Researcher: The target is a type II toxin-antitoxin death-on-curing family toxin from a Candidatus Aenigmatarchaeota archaeon: MKIEYPSVDDIINANKKAVELLRATKAEKHEILAPKYKIEEIIEKAKGCEGSIKKKAAFLLVEINRKHLFASANKRTSFLVSADFLLANEGKIPLKRKEDVKFLIEIREGKRDLEEVIRWLDG

The starting binder is an antibody Fv: VH: EVKLVESGGGLVKPGGSLKLSCAASGFTLREYDMSWVRQTADKRLEWVASISTLDKTYYSGSVKGRFTISRDIARNILYLQMSSLRSEDTAMYYCARAFGLAPILDYWGQGTLVTVSA VL: DVVVTQTPLSLPVSLGDQASISCRSSQSLKFYEGHDFLEWYLQKPGQSPKLLIYKASNRASGVPDRFSGSGSGTDFTLKISRVEAEDLGVYYCFQSYQFPLTFGGGTKLEIK

Here is the predicted structure of the unmutated complex.
Amino acid sequence: MKIEYPSVDDIINANKKAVELLRATKAEKHEILAPKYKIEEIIEKAKGCEGSIKKKAAFLLVEINRKHLFASANKRTSFLVSADFLLANEGKIPLKRKEDVKFLIEIREGKRDLEEVIRWLDG
Amino acid sequence: EVKLVESGGGLVKPGGSLKLSCAASGFTLREYDMSWVRQTADKRLEWVASISTLDKTYYSGSVKGRFTISRDIARNILYLQMSSLRSEDTAMYYCARAFGLAPILDYWGQGTLVTVSA
Amino acid sequence: DVVVTQTPLSLPVSLGDQASISCRSSQSLKFYEGHDFLEWYLQKPGQSPKLLIYKASNRASGVPDRFSGSGSGTDFTLKISRVEAEDLGVYYCFQSYQFPLTFGGGTKLEIK
């Protein structure tokens, strides 16, 4: 069974969608702060990580949320990338609820460890 | 105050080995990418190796397979294990901290001299 | 590999002169519509290199206004509007765009 990982372009396009289609404020813009190889590192680490599809999804969510790869919409980007990964590999999308936004903020603030994120993705 | 102090340099014969250390203070290695850069007698600077916060390592072609960059997060020490040393490895070795997401080297140590001579 | 080429190799000046140093990259250092990943370092005699300019045009903390960086893609310039004695040393451009990371050959700024 072959796992489908995001490309660099997929992650960049997720940020574009987050800013242009899911805009939180007028001031947001699609601007890439990271060099290409920094995005590649995250993808490579996800590929090299042993574990479940959910563990890999949680890693992508956490790293994209925390690394500040973009000027805006890093939280929404991390959710879109991890949701697309889960859809492609397990055929399901995480539930979206009010508390999901607070949880994403807590991930960025370093208040959540990887095991908490994995459990959150389950449900 | 950010401070980087290299040590472990010295005189070594070709084919020999040496392990450089870089003691970091004022920040944690957990949060910053780190690099080794060397300077030869003609004043040229050459990037040697980098290690990211995800423990991804990168090497220049001239040292790949001979040098290993590593870090001890608990002790806040960056290392460069050098083996199969050659005369062209003779240089002042600096450790440097990356600023932000790219390897923008905002703090450099004072360097440690490695001399490879028969 | 990305090659960055500095000119001139030596730049003799009088104090108060304007100085200009060029760095040319063998390929674009701009990723998408993002930033140019080119830095400038100054190494004063007897010292370690110090960051002067990052991402082509941003002055590092504590760097005087007389230093300015410009350029995009493959061609970059460092200008010093009025050279002071403390500006003497060797200037290096550096691409942080992709591995392997590479330095220019250096430009020695020295008194005529």
């Amino acid at each position: 069974m072959k796992i489908e990982y995001p490309s660099v372009d997929d992650i960049i396009n997720a940020n574009k969608k987050a800013v242009e289609l899911l805009r939180a404020t007028k001031a947001e813009k699609h601007e890439i702060l990271a060099p290409k190889y920094k995005i590649e590192e995250i993808i490579e680490k996800a590929k090299g990580c042993e574990g479940s599809i959910k563990k890999k999804a949680a890693f992508l969510l956490v790293e994209i949320n925390r690394k500040h790869l973009f000027a805006s919409a890093n939280k929404r980007t991390s959710f879109l990338v991890s949701a697309d990964f889960l859809l492609a590999n397990e055929g399901k999308i995480p539930l979206k609820r009010k508390e999901d936004v607070k949880f994403l903020i807590e991930i960025r603030e370093g208040k959540r460890d990887l095991e908490e994120v994995i459990r959150w993705l389950d449900g | 105050e950010v401070k980087l102090v290299e040590s472990g340099g010295g005189l070594v014969k070709p084919g020999g080995s040496l392990k450089l250390s870089c003691a970091a203070s004022g920040f944690t290695l957990r949060e910053y990418d780190m690099s080794w850069v060397r300077q030869t007698a003609d004043k040229r600077l050459e990037w040697v190796a980098s290690i990211s916060t995800l423990d991804k390592t990168y090497y220049s072609g001239s040292v790949k397979g001979r040098f290993t960059i590593s870090r001890d997060i608990a002790r806040n020490i960056l290392y460069l294990q050098m083996s199969s040393l050659r005369s062209e490895d003779t240089a002042m070795y600096y450790c440097a901290r990356a600023f932000g997401l790219a390897p923008i080297l905002d703090y450099w140590g004072q360097g440690t001299l490695v001399t490879v001579s028969a | 590999d990305v090659v960055v080429t500095q000119t001139p190799l030596s730049l003799p000046v009088s104090l108060g002169d304007q100085a200009s140093i060029s760095c040319r990259s063998s390929q674009s250092l701009k990723f998408y519509e993002g930033h140019d990943f080119l830095e400038w370092y100054l190494q004063k005699p007897g010292q370690s290199p110090k960051l002067l300019i990052y991402k082509a045009s941003n002055r590092a903390s504590g760097v005087p206004d007389r230093f300015s960086g410009s350029g995009s893609g493959t061609d970059f310039t460092l200008k010093i509007s009025r050279v002071e004695a403390e500006d003497l040393g060797v200037y290096y451009c550096f691409q942080s765009y992709q591995f392997p990371l590479t330095f220019g050959g250096g430009t020695k700024l020295e008194i005529k």

How does it sit?

Modeller: All structures and outcomes here are computed predictions, untested by experiment. Numbering is sequential along each chain; binder residues carry HC (heavy chain) or LC (light chain), and unprefixed residues are the target's.

The heavy chain meets a charged helix: HC D33 pairs with K38, HC K56 pairs with E44, and HC S52 and HC Y58 hydrogen-bond to E41. CDR-H3 and CDR-L1 cover the preceding loop, around I32 to P35.

Researcher: Does the mutant with HC S52→N, HC Y58→R and LC F37→I retain less affinity than the start?

Modeller: Yes, it is predicted to retain far less. The original residues supply two hydrogen bonds to E41 and a ring against A34 and P35. The mutant has no reliable pose, so the cause is unclear.

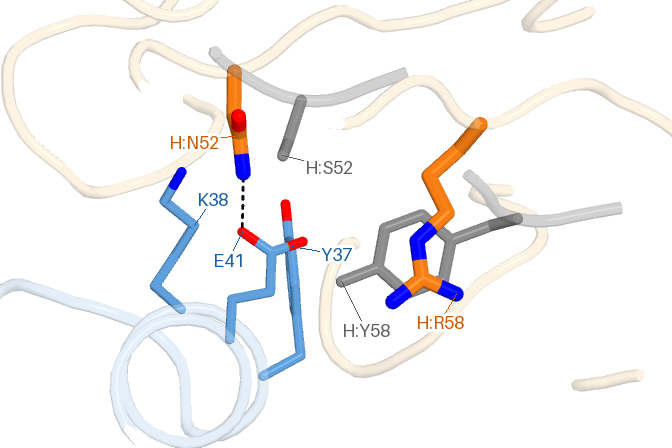
HC Y58→R and HC S52→N beside Y37, K38 and E41, with old side chains gray, new ones orange and target residues blue. Throughout, dashed lines are the polar contacts of just the one model drawn; the text follows the consensus of the predictions, so the two can differ.

Researcher: Does HC K56→R with HC Y58→S bind more tightly than the start?

Modeller: No, far less tightly in the prediction, with no dependable placement. Arginine could preserve the salt bridge to E44, so losing the tyrosine against E41 is the likelier cause, though neither mutation is isolated.

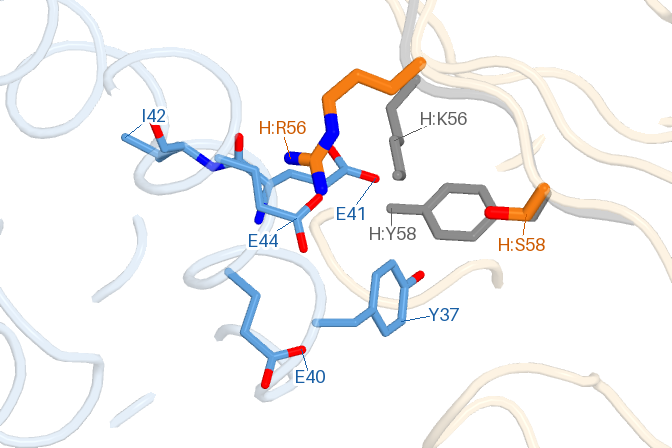
HC K56→R and HC Y58→S, overlaid on the earlier pose near Y37, E41 and E44.

Researcher: Evaluate HC P103→M with LC Q98→I.

Modeller: It is expected to underperform the start badly. HC P103 rests on Y37, which LC Q98 only grazes. The new side chains cannot be placed with confidence, so contacts don't explain the drop.

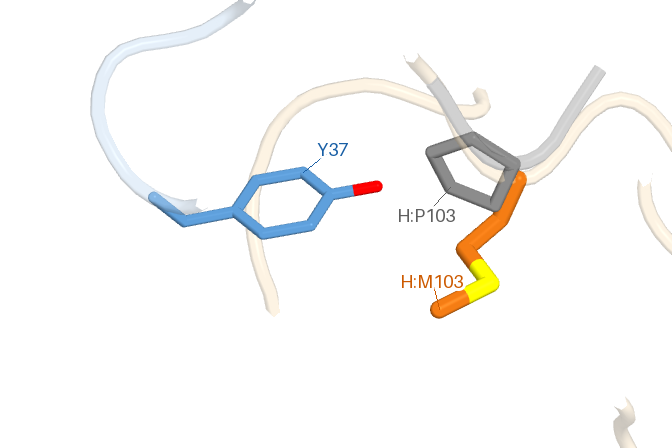
HC P103→M beside Y37.

Researcher: Characterise the outcome of HC Y58→P with LC F37→I.

Modeller: Predicted binding is severely impaired relative to the start, and the pose is uncertain. Two rings disappear, one from E41 and one from A34 and P35. Proline might also distort CDR-H2.

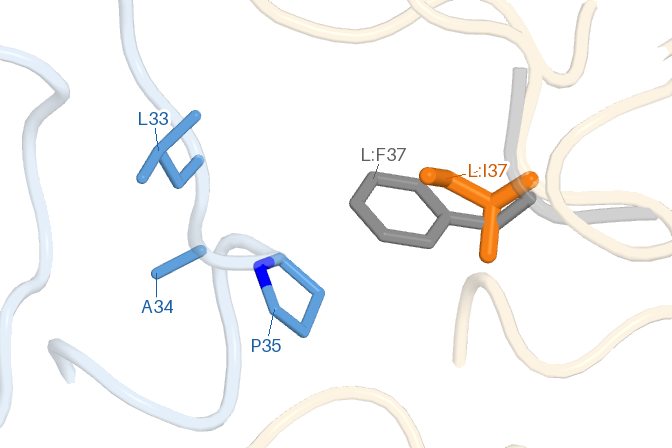
LC F37→I, overlaid on the earlier pose near L33, A34 and P35.

Researcher: Is binding diminished with HC L105→F and LC Y32→E?

Modeller: Yes, modelled binding falls below the start's. LC Y32 hydrogen-bonds to D9 and lies against I12 and I32. Glutamate keeps only the I32 packing and brings a negative charge near D9, suggesting repulsion. Nearby, LC H35 trades its bond to E31 for one to the I32 backbone. Neither residue at HC 105 makes lasting target contact.

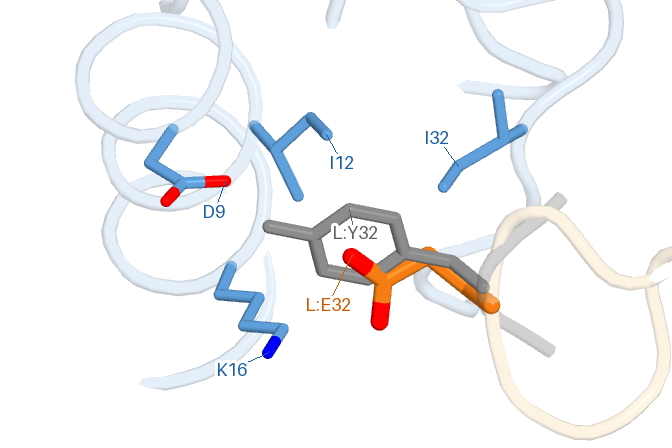
LC Y32→E among D9, I12, K16 and I32.

Researcher: Does LC F31→K with LC F99→V retain less affinity?

Modeller: Yes, its computed affinity is far below the start's. LC F31 nestles among I12, I32, P35 and K36, while LC F99 leans on Y37. Lysine probably suits that largely nonpolar pocket poorly, but no trustworthy pose confirms this.

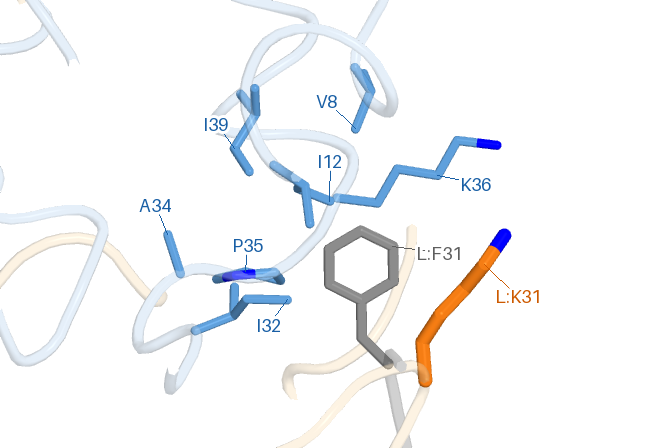
LC F31→K among I12, I32, P35 and K36.

Researcher: Does the mutant with HC P103→L, LC Y32→G and LC E33→N bind more tightly?

Modeller: Yes, it is predicted to bind more tightly, and all three mutations carry forward into the best design so far. LC E33 has no stable contact, whereas asparagine hydrogen-bonds to the backbone of H30 and I32. LC G32 gives up the tyrosine's bond to D9 and most of its packing, but may let the loop settle closer. HC L103 still lies against Y37 and adds a backbone hydrogen bond with it. The credit cannot be divided.

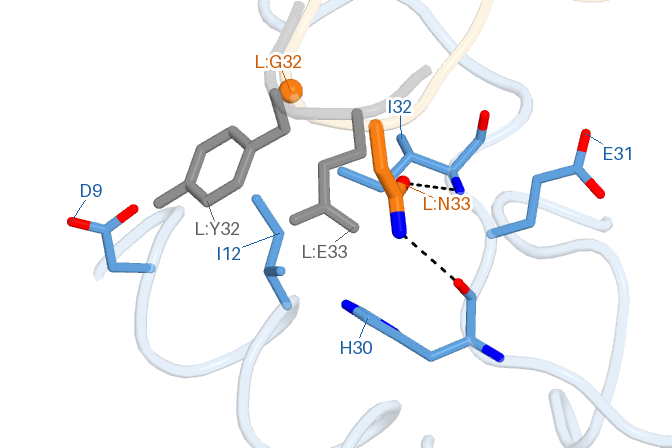
LC Y32→G and LC E33→N near D9, I12, H30 and I32.

Researcher: How do HC K56→S and LC F31→W affect that design?

Modeller: The mutant is expected to roughly match it, and neither mutation is kept. Tryptophan extends the phenylalanine's contacts to V8, A34 and I39. Serine loses the E44 salt bridge and hydrogen-bonds to E41, while HC Y58 loses its own bond there. Gains and losses may cancel.

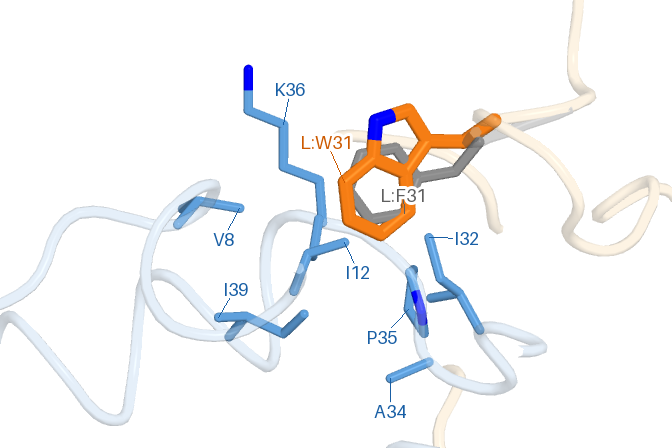
LC F31→W among V8, I12, I32, P35 and I39.

Researcher: What is the outcome of HC F99→R, LC G32→E and LC N33→D?

Modeller: Predicted binding is greatly impaired against the best design so far, with no convincing pose. HC F99 has no persistent target contact, and LC G32 only brushes I32. Aspartate's side chain cannot donate hydrogen bonds as LC N33 does, and two new acids may be unwelcome near D9 and E31.

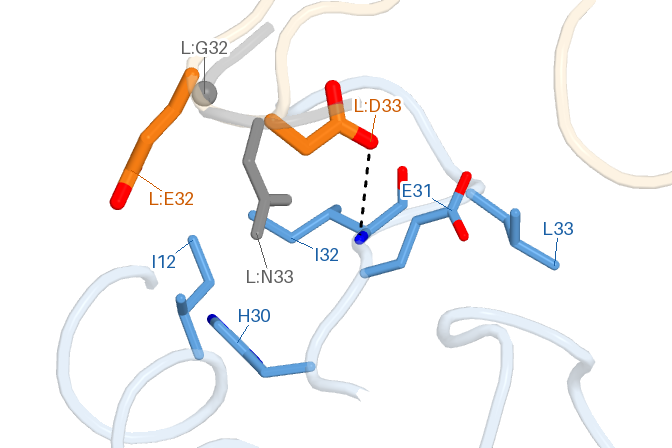
LC N33→D and LC G32→E near H30, E31 and I32.

Researcher: Is binding diminished with LC N33→Q and LC G34→T?

Modeller: Yes, it is computed to fall below the best design so far. Threonine packs against I32, which glycine merely skims, but LC Q33 makes only a backbone-to-backbone bond with I32, and the H30 bond is gone. The longer amide may overshoot.

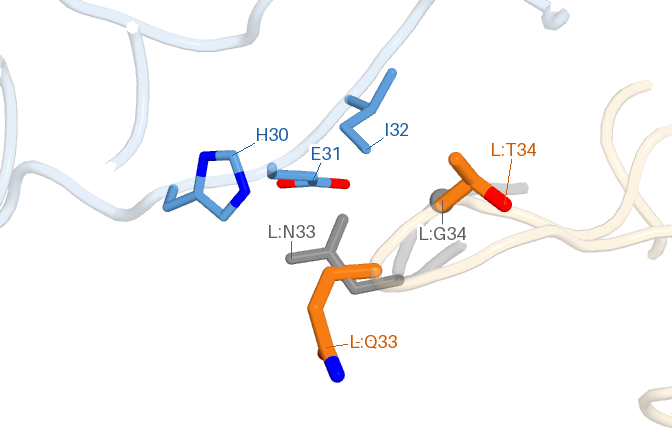
LC N33→Q and LC G34→T beside H30, E31 and I32.

Researcher: Does the mutant with HC L105→F, LC F31→Y and LC N33→F retain less affinity than the best design so far?

Modeller: Yes, it is predicted to retain less. LC Y31 keeps the phenylalanine's contacts, and HC 105 still makes no steady ones. LC F33 only grazes H30 to I32, so losing the asparagine's hydrogen bonds is a plausible cause.

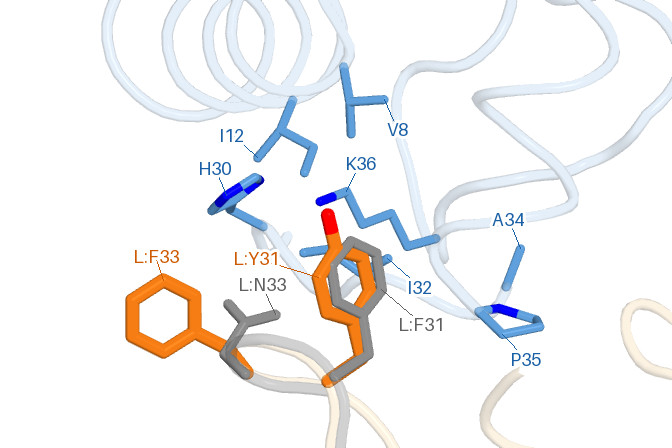
LC F31→Y and LC N33→F near I12, H30, I32 and P35.

Researcher: Does LC N33→S with LC G34→P bind more tightly?

Modeller: No, it is modelled as binding less tightly than the best design so far. Serine touches I32 and bonds to its backbone but misses H30, perhaps being too short. Proline contacts E31 where glycine brushes I32, and may stiffen the loop.

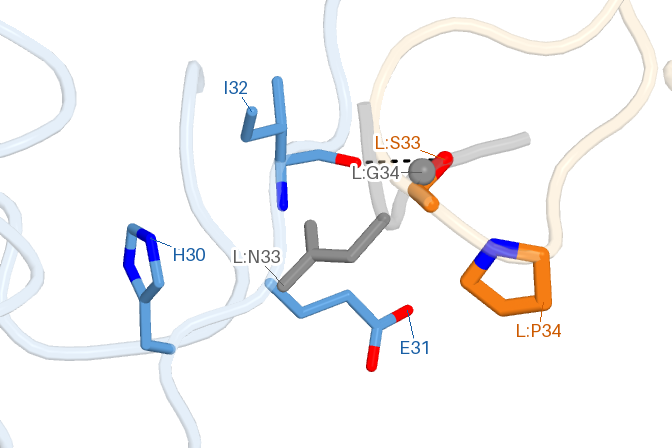
LC N33→S and LC G34→P beside H30, E31 and I32.

Researcher: Evaluate HC L54→Y with LC F99→P.

Modeller: It is expected to outperform the best design so far, and both mutations are kept. Leucine lies against E41, I42 and K45. Tyrosine retains that packing, though not the backbone bond with K45, and reaches F59, E63 and K67, hydrogen-bonding to E63. LC P99 still meets Y37, and HC Y58 now rests on Y37 and E41, although HC S52 loses its bond to E41, and HC L103 and LC S96 lose theirs to Y37. The tyrosine's reach may explain the gain, but it is not isolated.

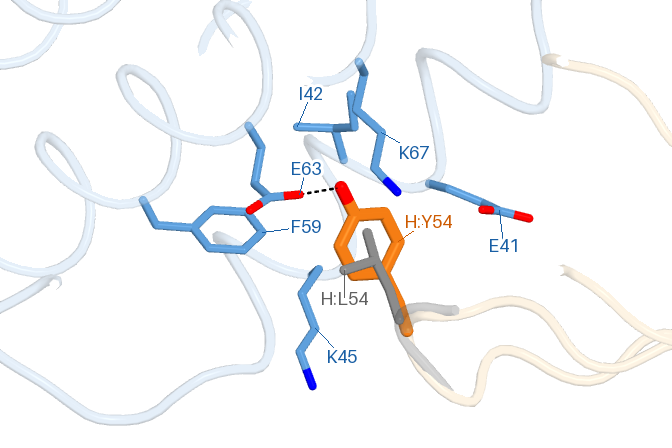
HC L54→Y among E41, I42, K45, F59, E63 and K67.

Researcher: Characterise HC D33→N, HC Y54→F and HC Y58→K on that design.

Modeller: Predicted binding is heavily impaired, and the pose is unresolved. The mutations remove the charge that pairs with K38, the hydroxyl that bonds to E63, and the tyrosine against Y37 and E41. Any of these could matter.

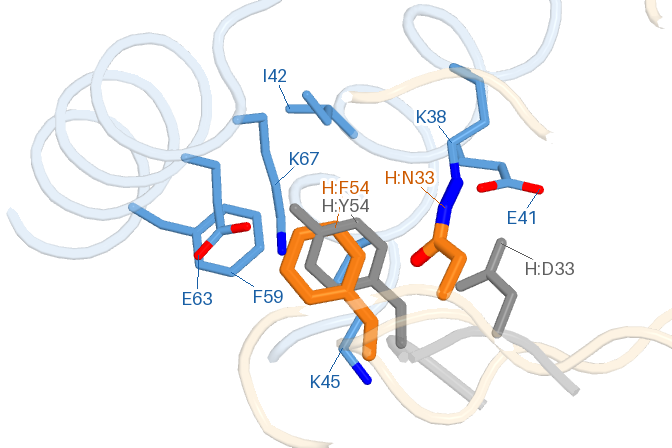
HC Y54→F and HC D33→N near K38, E41, F59 and E63.

Researcher: Is binding diminished with HC S52→A and HC Y58→V?

Modeller: Yes, predicted binding falls far below the best design so far. Neither new residue holds the target, and HC Y54 slips off E41 and I42. HC S52 only skims K38 and E41 beforehand, so losing the ring and hydrogen bond of HC Y58 probably matters more.

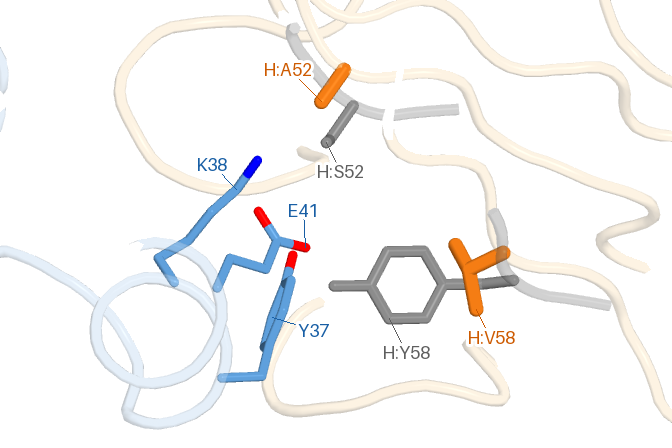
HC Y58→V and HC S52→A beside Y37, K38 and E41.

Researcher: Which design is best overall?

Modeller: The one with HC L54→Y, HC P103→L, LC Y32→G, LC E33→N and LC F99→P. It is predicted to bind far better than the start, with a confidently modelled interface: VH: EVKLVESGGGLVKPGGSLKLSCAASGFTLREYDMSWVRQTADKRLEWVASISTYDKTYYSGSVKGRFTISRDIARNILYLQMSSLRSEDTAMYYCARAFGLALILDYWGQGTLVTVSA VL: DVVVTQTPLSLPVSLGDQASISCRSSQSLKFGNGHDFLEWYLQKPGQSPKLLIYKASNRASGVPDRFSGSGSGTDFTLKISRVEAEDLGVYYCFQSYQPPLTFGGGTKLEIK

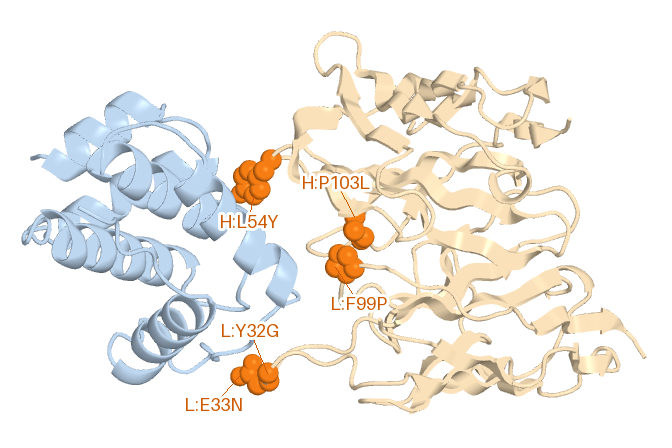
The final complex, with the target pale blue, the binder pale orange and side chains that differ from the start as orange spheres.

Researcher: What does this target want from a binder?

Modeller: On the helices, the predictions favor tyrosines at HC 54 and HC 58, each combining packing with a hydrogen bond to a glutamate. HC D33 and HC K56 complement K38 and E44, though the latter pairing may be dispensable. Along the loop, they favor aromatics at LC 31 and LC 37, and asparagine at LC 33, beside LC G32, to bond with the exposed backbone. Nonpolar residues at HC 103 and LC 99 cover Y37.

They disfavor replacing HC Y58 or LC N33, an acid at LC 32, and lysine at LC 31. Every such mutant fares worse, though always with other mutations present.